The target was a MoaD/ThiS family protein from a Saprospiraceae bacterium, possibly a single domain of it. Its binding site was a largely hydrophobic surface of strands and loops with a few charged residues. The structures and effects on binding described here were computed rather than measured, and are best read as plausible estimates.

Target sequence: MIIKCFGIAKDITESKDIVIKDQHPESVAELRSFLRDSYPSFNKIPEYMVAVNMEYAPDDQLISENDVIAIIPPVSGG

Starting design, an 84-residue helical minibinder: DDDDDRIRRYYRRRLRRAFRAFRRFLRDGDPESLREFRAAFRQFFRELLRFLFQQPGDPEQHLLIGLLQELNRRFEAADRRLEQ

Co-folded model of the target and the binder:
Amino acid sequence: MIIKCFGIAKDITESKDIVIKDQHPESVAELRSFLRDSYPSFNKIPEYMVAVNMEYAPDDQLISENDVIAIIPPVSGG
Amino acid sequence: DDDDDRIRRYYRRRLRRAFRAFRRFLRDGDPESLREFRAAFRQFFRELLRFLFQQPGDPEQHLLIGLLQELNRRFEAADRRLEQ
């Protein structure tokens, strides 16, 4: 499974892509737990959005190995 | 700079057209206008993500990310109103 990272998410993971080869998360909620466990700095931006196959994805949405996943971080605004 | 302004003007024009479909639905109650409104926002979300996936420079990424968040907030607010 490949997860695309943008903006500050690239800084946290130090990569444009995260590759999960073996046991991938099976839902968006599990993906968020995986990200927190692997990259604790995601706890500082809990409001990031997850897109699955080019659409906004809620936490209970199931994901498959071949889905296109993107992490869209929050943007601080005035 | 000039590119940022051009992207923002493009975004505002497309967003205004999507809100016209929303306003038509509020006037007429036509289920097709509701479908058009929802489809227009989904199409916008895909377009902005498509640009972001091309890995533009950091200033453009920042702009596109902000537009995606604003678009999602506007859609959720409008959709919640329509559930009633």
């Amino acid at each position: 499974m490949i997860i695309k990272c943008f903006g500050i998410a690239k800084d946290i993971t130090e990569s444009k892509d995260i590759v999960i080869k073996d046991q991938h998360p099976e839902s968006v909620a599990e993906l968020r737990s995986f990200l927190r466990d692997s990259y604790p700095s995601f706890n500082k931006i809990p409001e990031y959005m997850v897109a699955v196959n080019m659409e906004y994805a809620p936490d209970d949405q199931l994901i498959s190995e071949n889905d296109v996943i993107a992490i869209i971080p929050p943007v601080s605004g005035g | 700079d000039d590119d940022d302004d051009r992207i923002r003007r493009y975004y505002r024009r497309r967003l205004r057209r999507a809100f016209r479909a929303f306003r038509r639905f509020l006037r007429d109650g036509d289920p097709e206008s509701l479908r058009e409104f929802r489809a227009a926002f989904r199409q916008f979300f895909r377009e902005l993500l498509r640009f972001l996936f091309q890995q533009p420079g950091d200033p453009e990424q920042h702009l596109l990310i902000g537009l995606l968040q604003e678009l999602n907030r506007r859609f959720e607010a409008a959709d919640r109103r329509l559930e009633q």

On the binder's second helix, F45, L49, L52 and F53 covered a patch including target F6, M54, Y56 and I72, while R46 paired with target E55. On the third, D58 paired with target K10, and I65, L68, Q69 and N72 lay around target M49, I72 and P73. Each variant was made from the best design so far, called the template.

## Variant 1: Q69H

Q69H was a predicted gain for binding. The glutamine had rested against target M49 and hydrogen-bonded to the backbone of P73. Histidine kept both interactions and also reached target P74 and V75, suggesting that its ring covered this loop better. Although binder F45 lost target M54 and binder I65 lost target V75, this became the template.

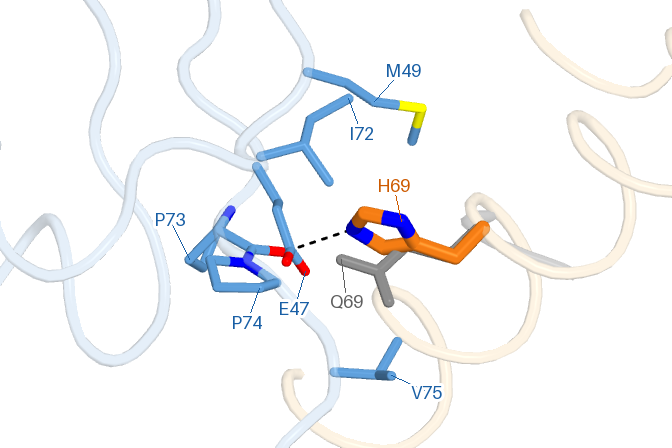
Q69H near target M49, P73, P74 and V75, with the old side chain gray, the new one orange and target residues blue. These views use one predicted model apiece and draw its polar contacts as dashes; the text follows the consensus of the predictions, so the two can differ.

## Variant 2: R46D, L49N, F53A

Relative to the template, R46D, L49N and F53A made the predicted interaction much weaker. On the second helix, R46 had paired with target E55, L49 had touched target M54 and I72, and F53 had spanned target K4, F6, M54, V68 and A70. The variant could not be placed reliably, plausibly because it combined charge reversal with lost hydrophobic surface, and it was dropped.

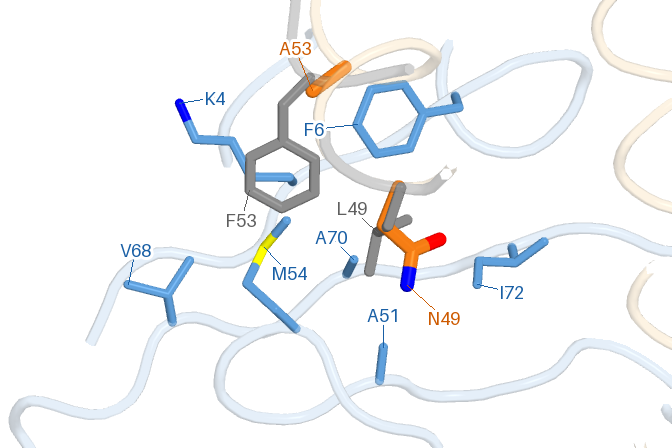
F53A and L49N laid onto the template's pose, near target F6, M54, A70 and I72.

## Variant 3: R46E, Q55N, D58E, G66A

With R46E, Q55N, D58E and G66A in place, the binder was predicted to fall far short of the template, which was retained. R46 and D58 had formed salt bridges, loop residue Q55 had touched target F6 and K16, and G66 had grazed target V75. No dependable complex emerged. An acid facing target E55 was a likely liability, but its effect was not isolated.

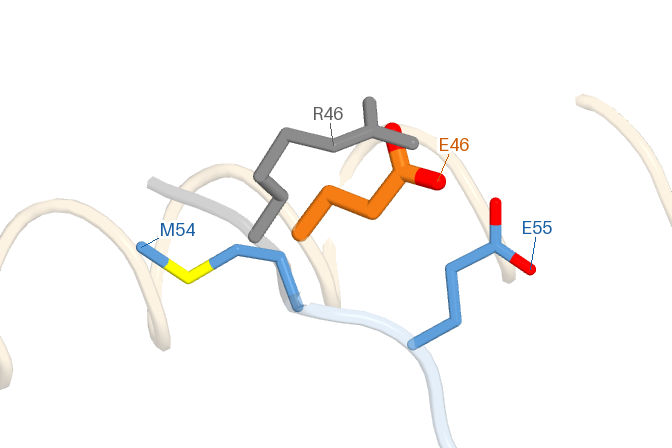
R46E beside target M54 and E55.

## Variant 4: F45N, L49V, Q55M, L68F

Combining F45N, L49V, Q55M and L68F gave a much looser binder in the prediction, and the set was discarded. F45 had lain against target E55 and Y56, both leucines against target I72, and Q55 against target F6 and K16. The new arrangement was uncertain, though smaller side chains at 45 and 49 and a bulkier one at 68 may have spoiled the fit.

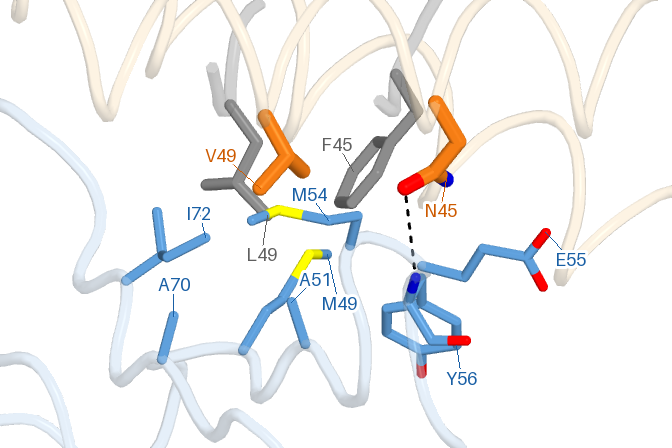
F45N and L49V near target M54, E55, Y56 and I72.

## Variant 5: R50Q, E60Q, I65M

R50Q, E60Q and I65M together improved computed binding and were carried forward. On the third helix, I65 had touched target F6, I72 and P73; methionine kept the first two and traded P73 for G7 and V75. Binder H69 gained a hydrogen bond to the backbone of target I72 and lost V75. Position 50 stayed against target M54, and 60 had no lasting contact. Methionine's flexible reach was therefore a plausible, but unisolated, explanation.

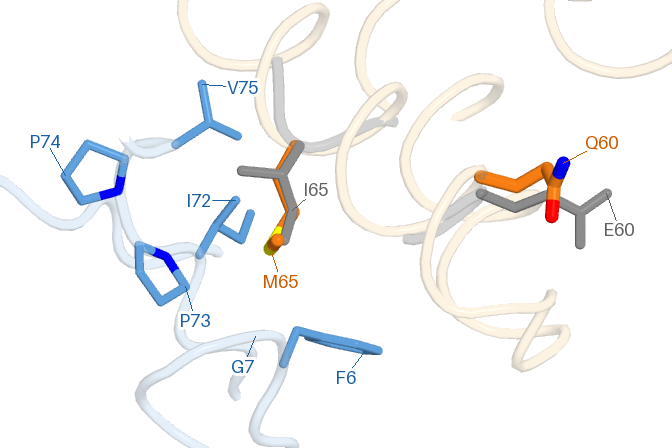
I65M and E60Q, with target F6, G7, I72, P73 and V75.

## Variant 6: F53I, N72V

Compared with the template, F53I and N72V strengthened the modelled interaction, and both were kept. Isoleucine retained target F6 and M54 but gave up K4, V68 and A70. Valine met target M49 and Y56 as asparagine had, now with a nonpolar surface. Binder F41 gained target Y56, binder F45 exchanged target M49 for A51 and M54, and binder L49 lost target I72. The benefit may have come from this resettling, the better hydrophobic match at binder position 72, or both.

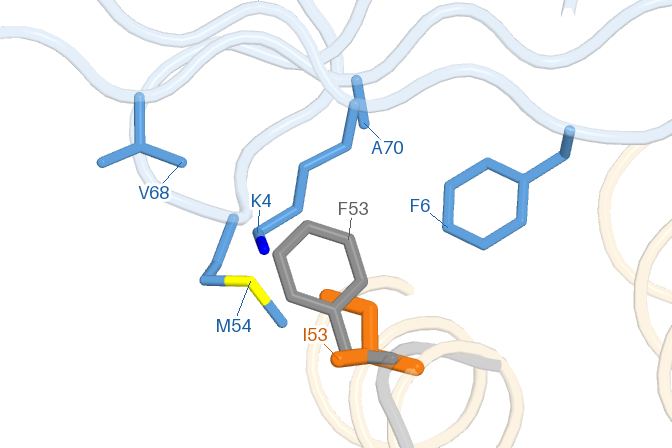
F53I among target K4, F6, M54, V68 and A70.

## Variant 7: R42N, E47D, H62R, D79L

Carrying R42N, E47D, H62R and D79L, the binder was predicted to outperform the template, and replaced it. Position 42 lost a glancing contact with target E55, arginine at 62 only brushed target V75 where histidine had rested on it, and 47 and 79 remained unengaged. The contacts did not explain the gain.

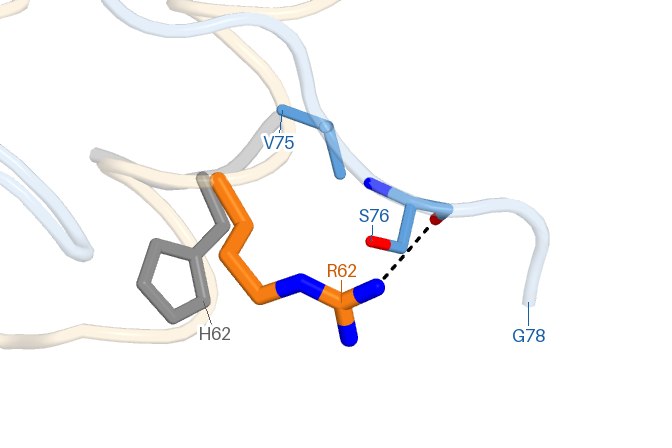
H62R near target V75, S76 and G78.

## Variant 8: R12G, E32R, Q61E

R12G, E32R and Q61E produced a binder expected to hold about as tightly as the template, which stayed. On the third helix, Q61 had skimmed target F6 and K10, whereas glutamate formed a salt bridge with K10. Binder positions 12 and 32 had no persistent target contact before or after.

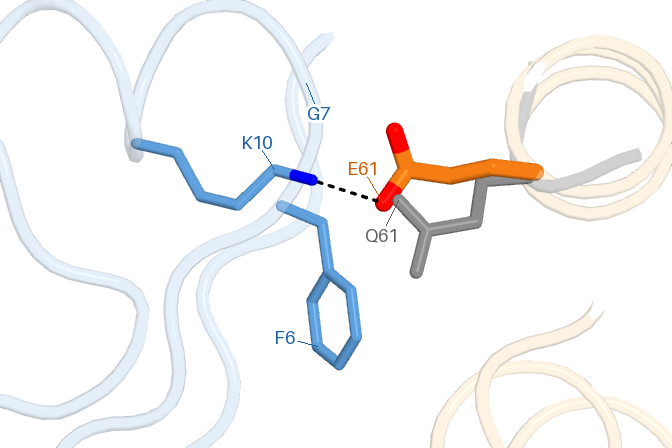
Q61E beside target F6, G7 and K10.

## Variant 9: A18V

A18V was neutral for predicted binding and was not kept. Neither side chain at this first-helix position engaged the target, so the added bulk presumably had nothing to offer the interface.

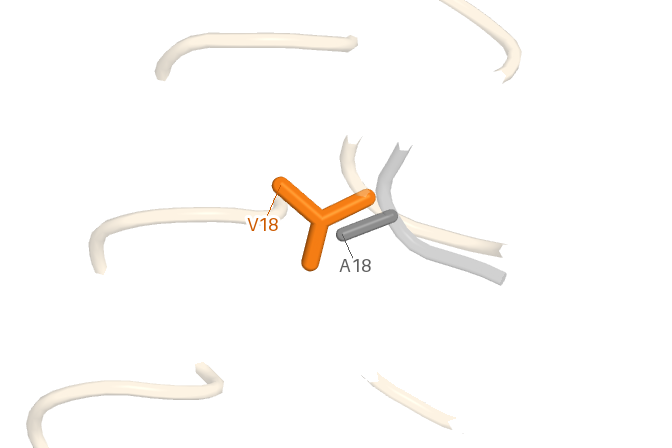
A18V, with no target residue close enough to draw.

## Variant 10: Q61E

Relative to the template, Q61E alone left the computed interaction about as strong, and it was not adopted. A salt bridge to target K10 again replaced glutamine's faint contacts. The attraction may have been offset by the cost of taking water away from the charges.

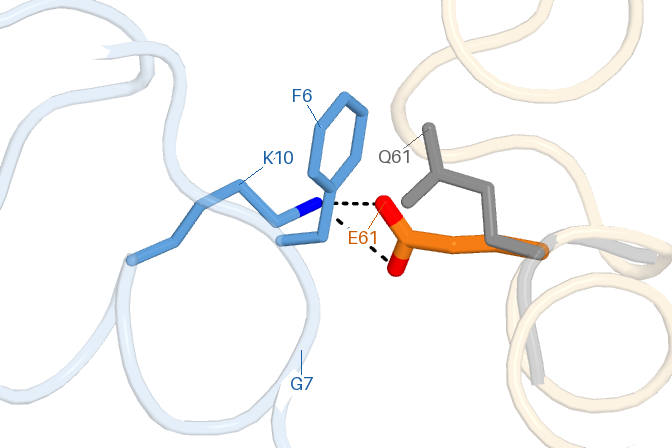
Q61E alone, with target F6, G7 and K10.

## Variant 11: D28E, Q61E

With D28E and Q61E, the binder roughly matched the template in predicted binding, and neither was retained. Lengthening the acid at 28, on the first helix, created no stable target contact, and E61 once more paired with target K10 without evident benefit.

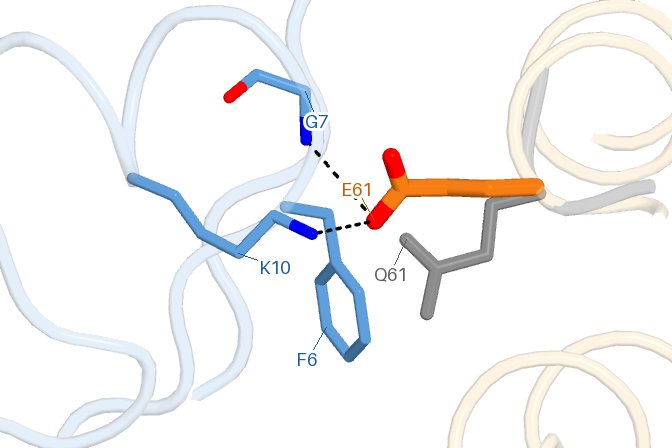
Q61E in this variant, near target F6, G7 and K10.

## Variant 12: I53V, V72I

The pair I53V and V72I yielded a far looser predicted binder and was rejected. Shortening binder residue 53 kept target M54 but lost F6, while the enlarged binder residue 72 still met target M49 and Y56. Binder L49 lost target A70, and binder H69 gained target Y48. Uncovering target F6 or crowding at binder position 72 could each have explained why such conservative mutations cost so much.

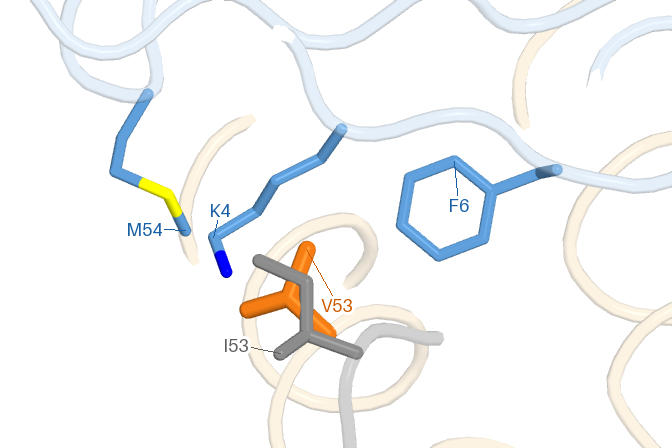
I53V near target K4, F6 and M54.

## Variant 13: R38L, I53E, Q55S

R38L, I53E and Q55S were a large loss for modelled binding and were dropped. In the template, R38 and Q55 made no consistent target contact, whereas I53 covered target F6 and M54. The variant had no trustworthy placement, but a charge on that hydrophobic patch was the likeliest cause.

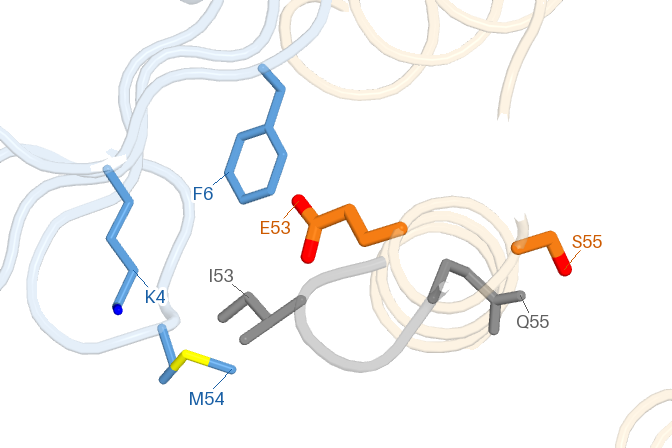
I53E and Q55S laid onto the template's pose, with target K4, F6 and M54.

## Variant 14: F75T

Against the template, F75T made the predicted interaction neither clearly stronger nor weaker, and it was left out. Neither residue at this third-helix position held a contact with the target, which probably made the ring dispensable.

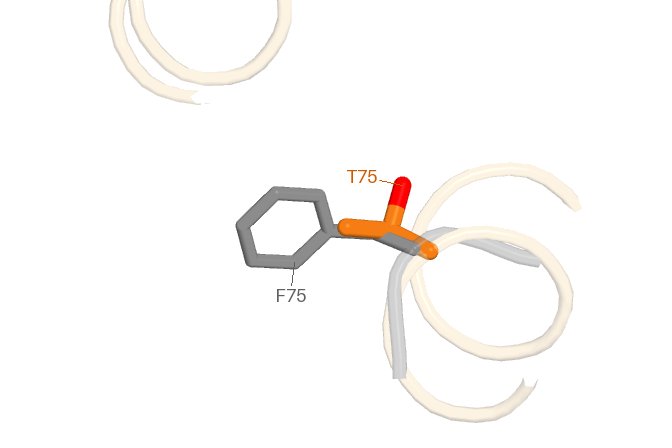
F75T, with no target residue near enough to show.

## Variant 15: F45L, R46F, E76F

With F45L, R46F and E76F, the binder was computed to underperform the template badly, and the set was discarded. F45 had covered target A51, M54, E55 and Y56; R46 had lain on target M54 while pairing with E55; and E76 had hydrogen-bonded to target Y56. No reliable binding mode was found, perhaps because the ring at 45 and both polar interactions were removed together.

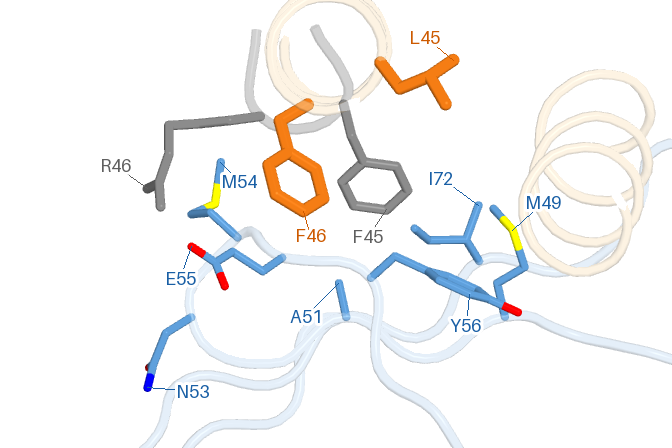
F45L and R46F laid onto the template's pose, near target A51, M54, E55 and Y56.

## Variant 16: R62Q

R62Q gave a binder of about the template's predicted affinity and was not adopted. Arginine had brushed target V75, and glutamine only grazed target G7 and V75, consistent with a tolerant position at the rim.

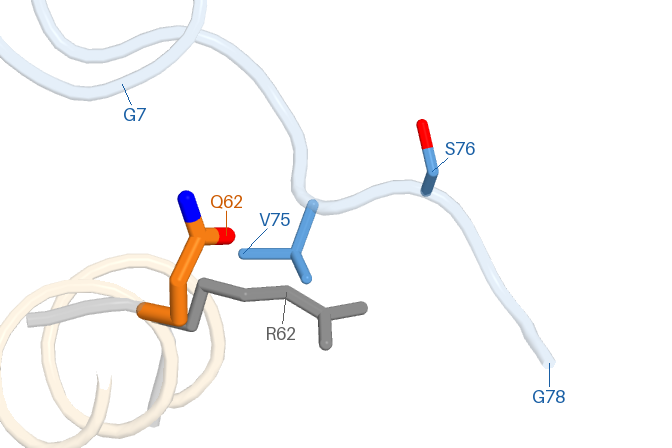
R62Q near target G7, V75, S76 and G78.

## The best design

Variant 7 was best overall, with far better predicted binding than the start and a confidently modelled interface. It carried R42N, E47D, R50Q, F53I, E60Q, H62R, I65M, Q69H, N72V and D79L.

Final sequence: DDDDDRIRRYYRRRLRRAFRAFRRFLRDGDPESLREFRAAFNQFFRDLLQFLIQQPGDPQQRLLMGLLHELVRRFEAALRRLEQ

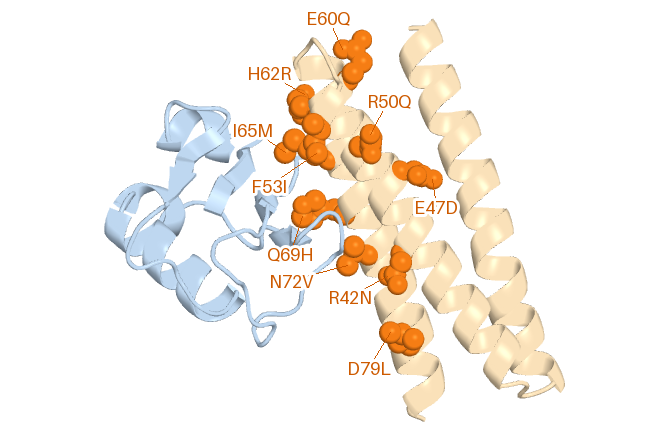
The final complex, with the target pale blue, the binder pale orange and side chains that differ from the start as orange spheres.

## What the predictions favored

The predictions favored a closely fitted hydrophobic face across two binder helices. On the second, aromatic F41 and F45 met target Y56, while aliphatic L49, L52 and I53 covered the patch around target F6 and M54. On the third, flexible M65 and L68 met target I72, and compact V72 lay against target M49 and Y56. Histidine at binder position 69, combining ring packing with hydrogen bonds to the target backbone, was the only improvement traced to a single mutation.

Around this core, the favored design kept R46 opposite target E55, D58 opposite target K10 and E76 bonded to target Y56. A further salt bridge from binder position 61 added nothing evident. The changes to avoid, all inferred from combined mutations, were replacing the arginine at 46, losing the ring at 45, putting small or polar residues at 49 or 53, and possibly enlarging the valine at 72.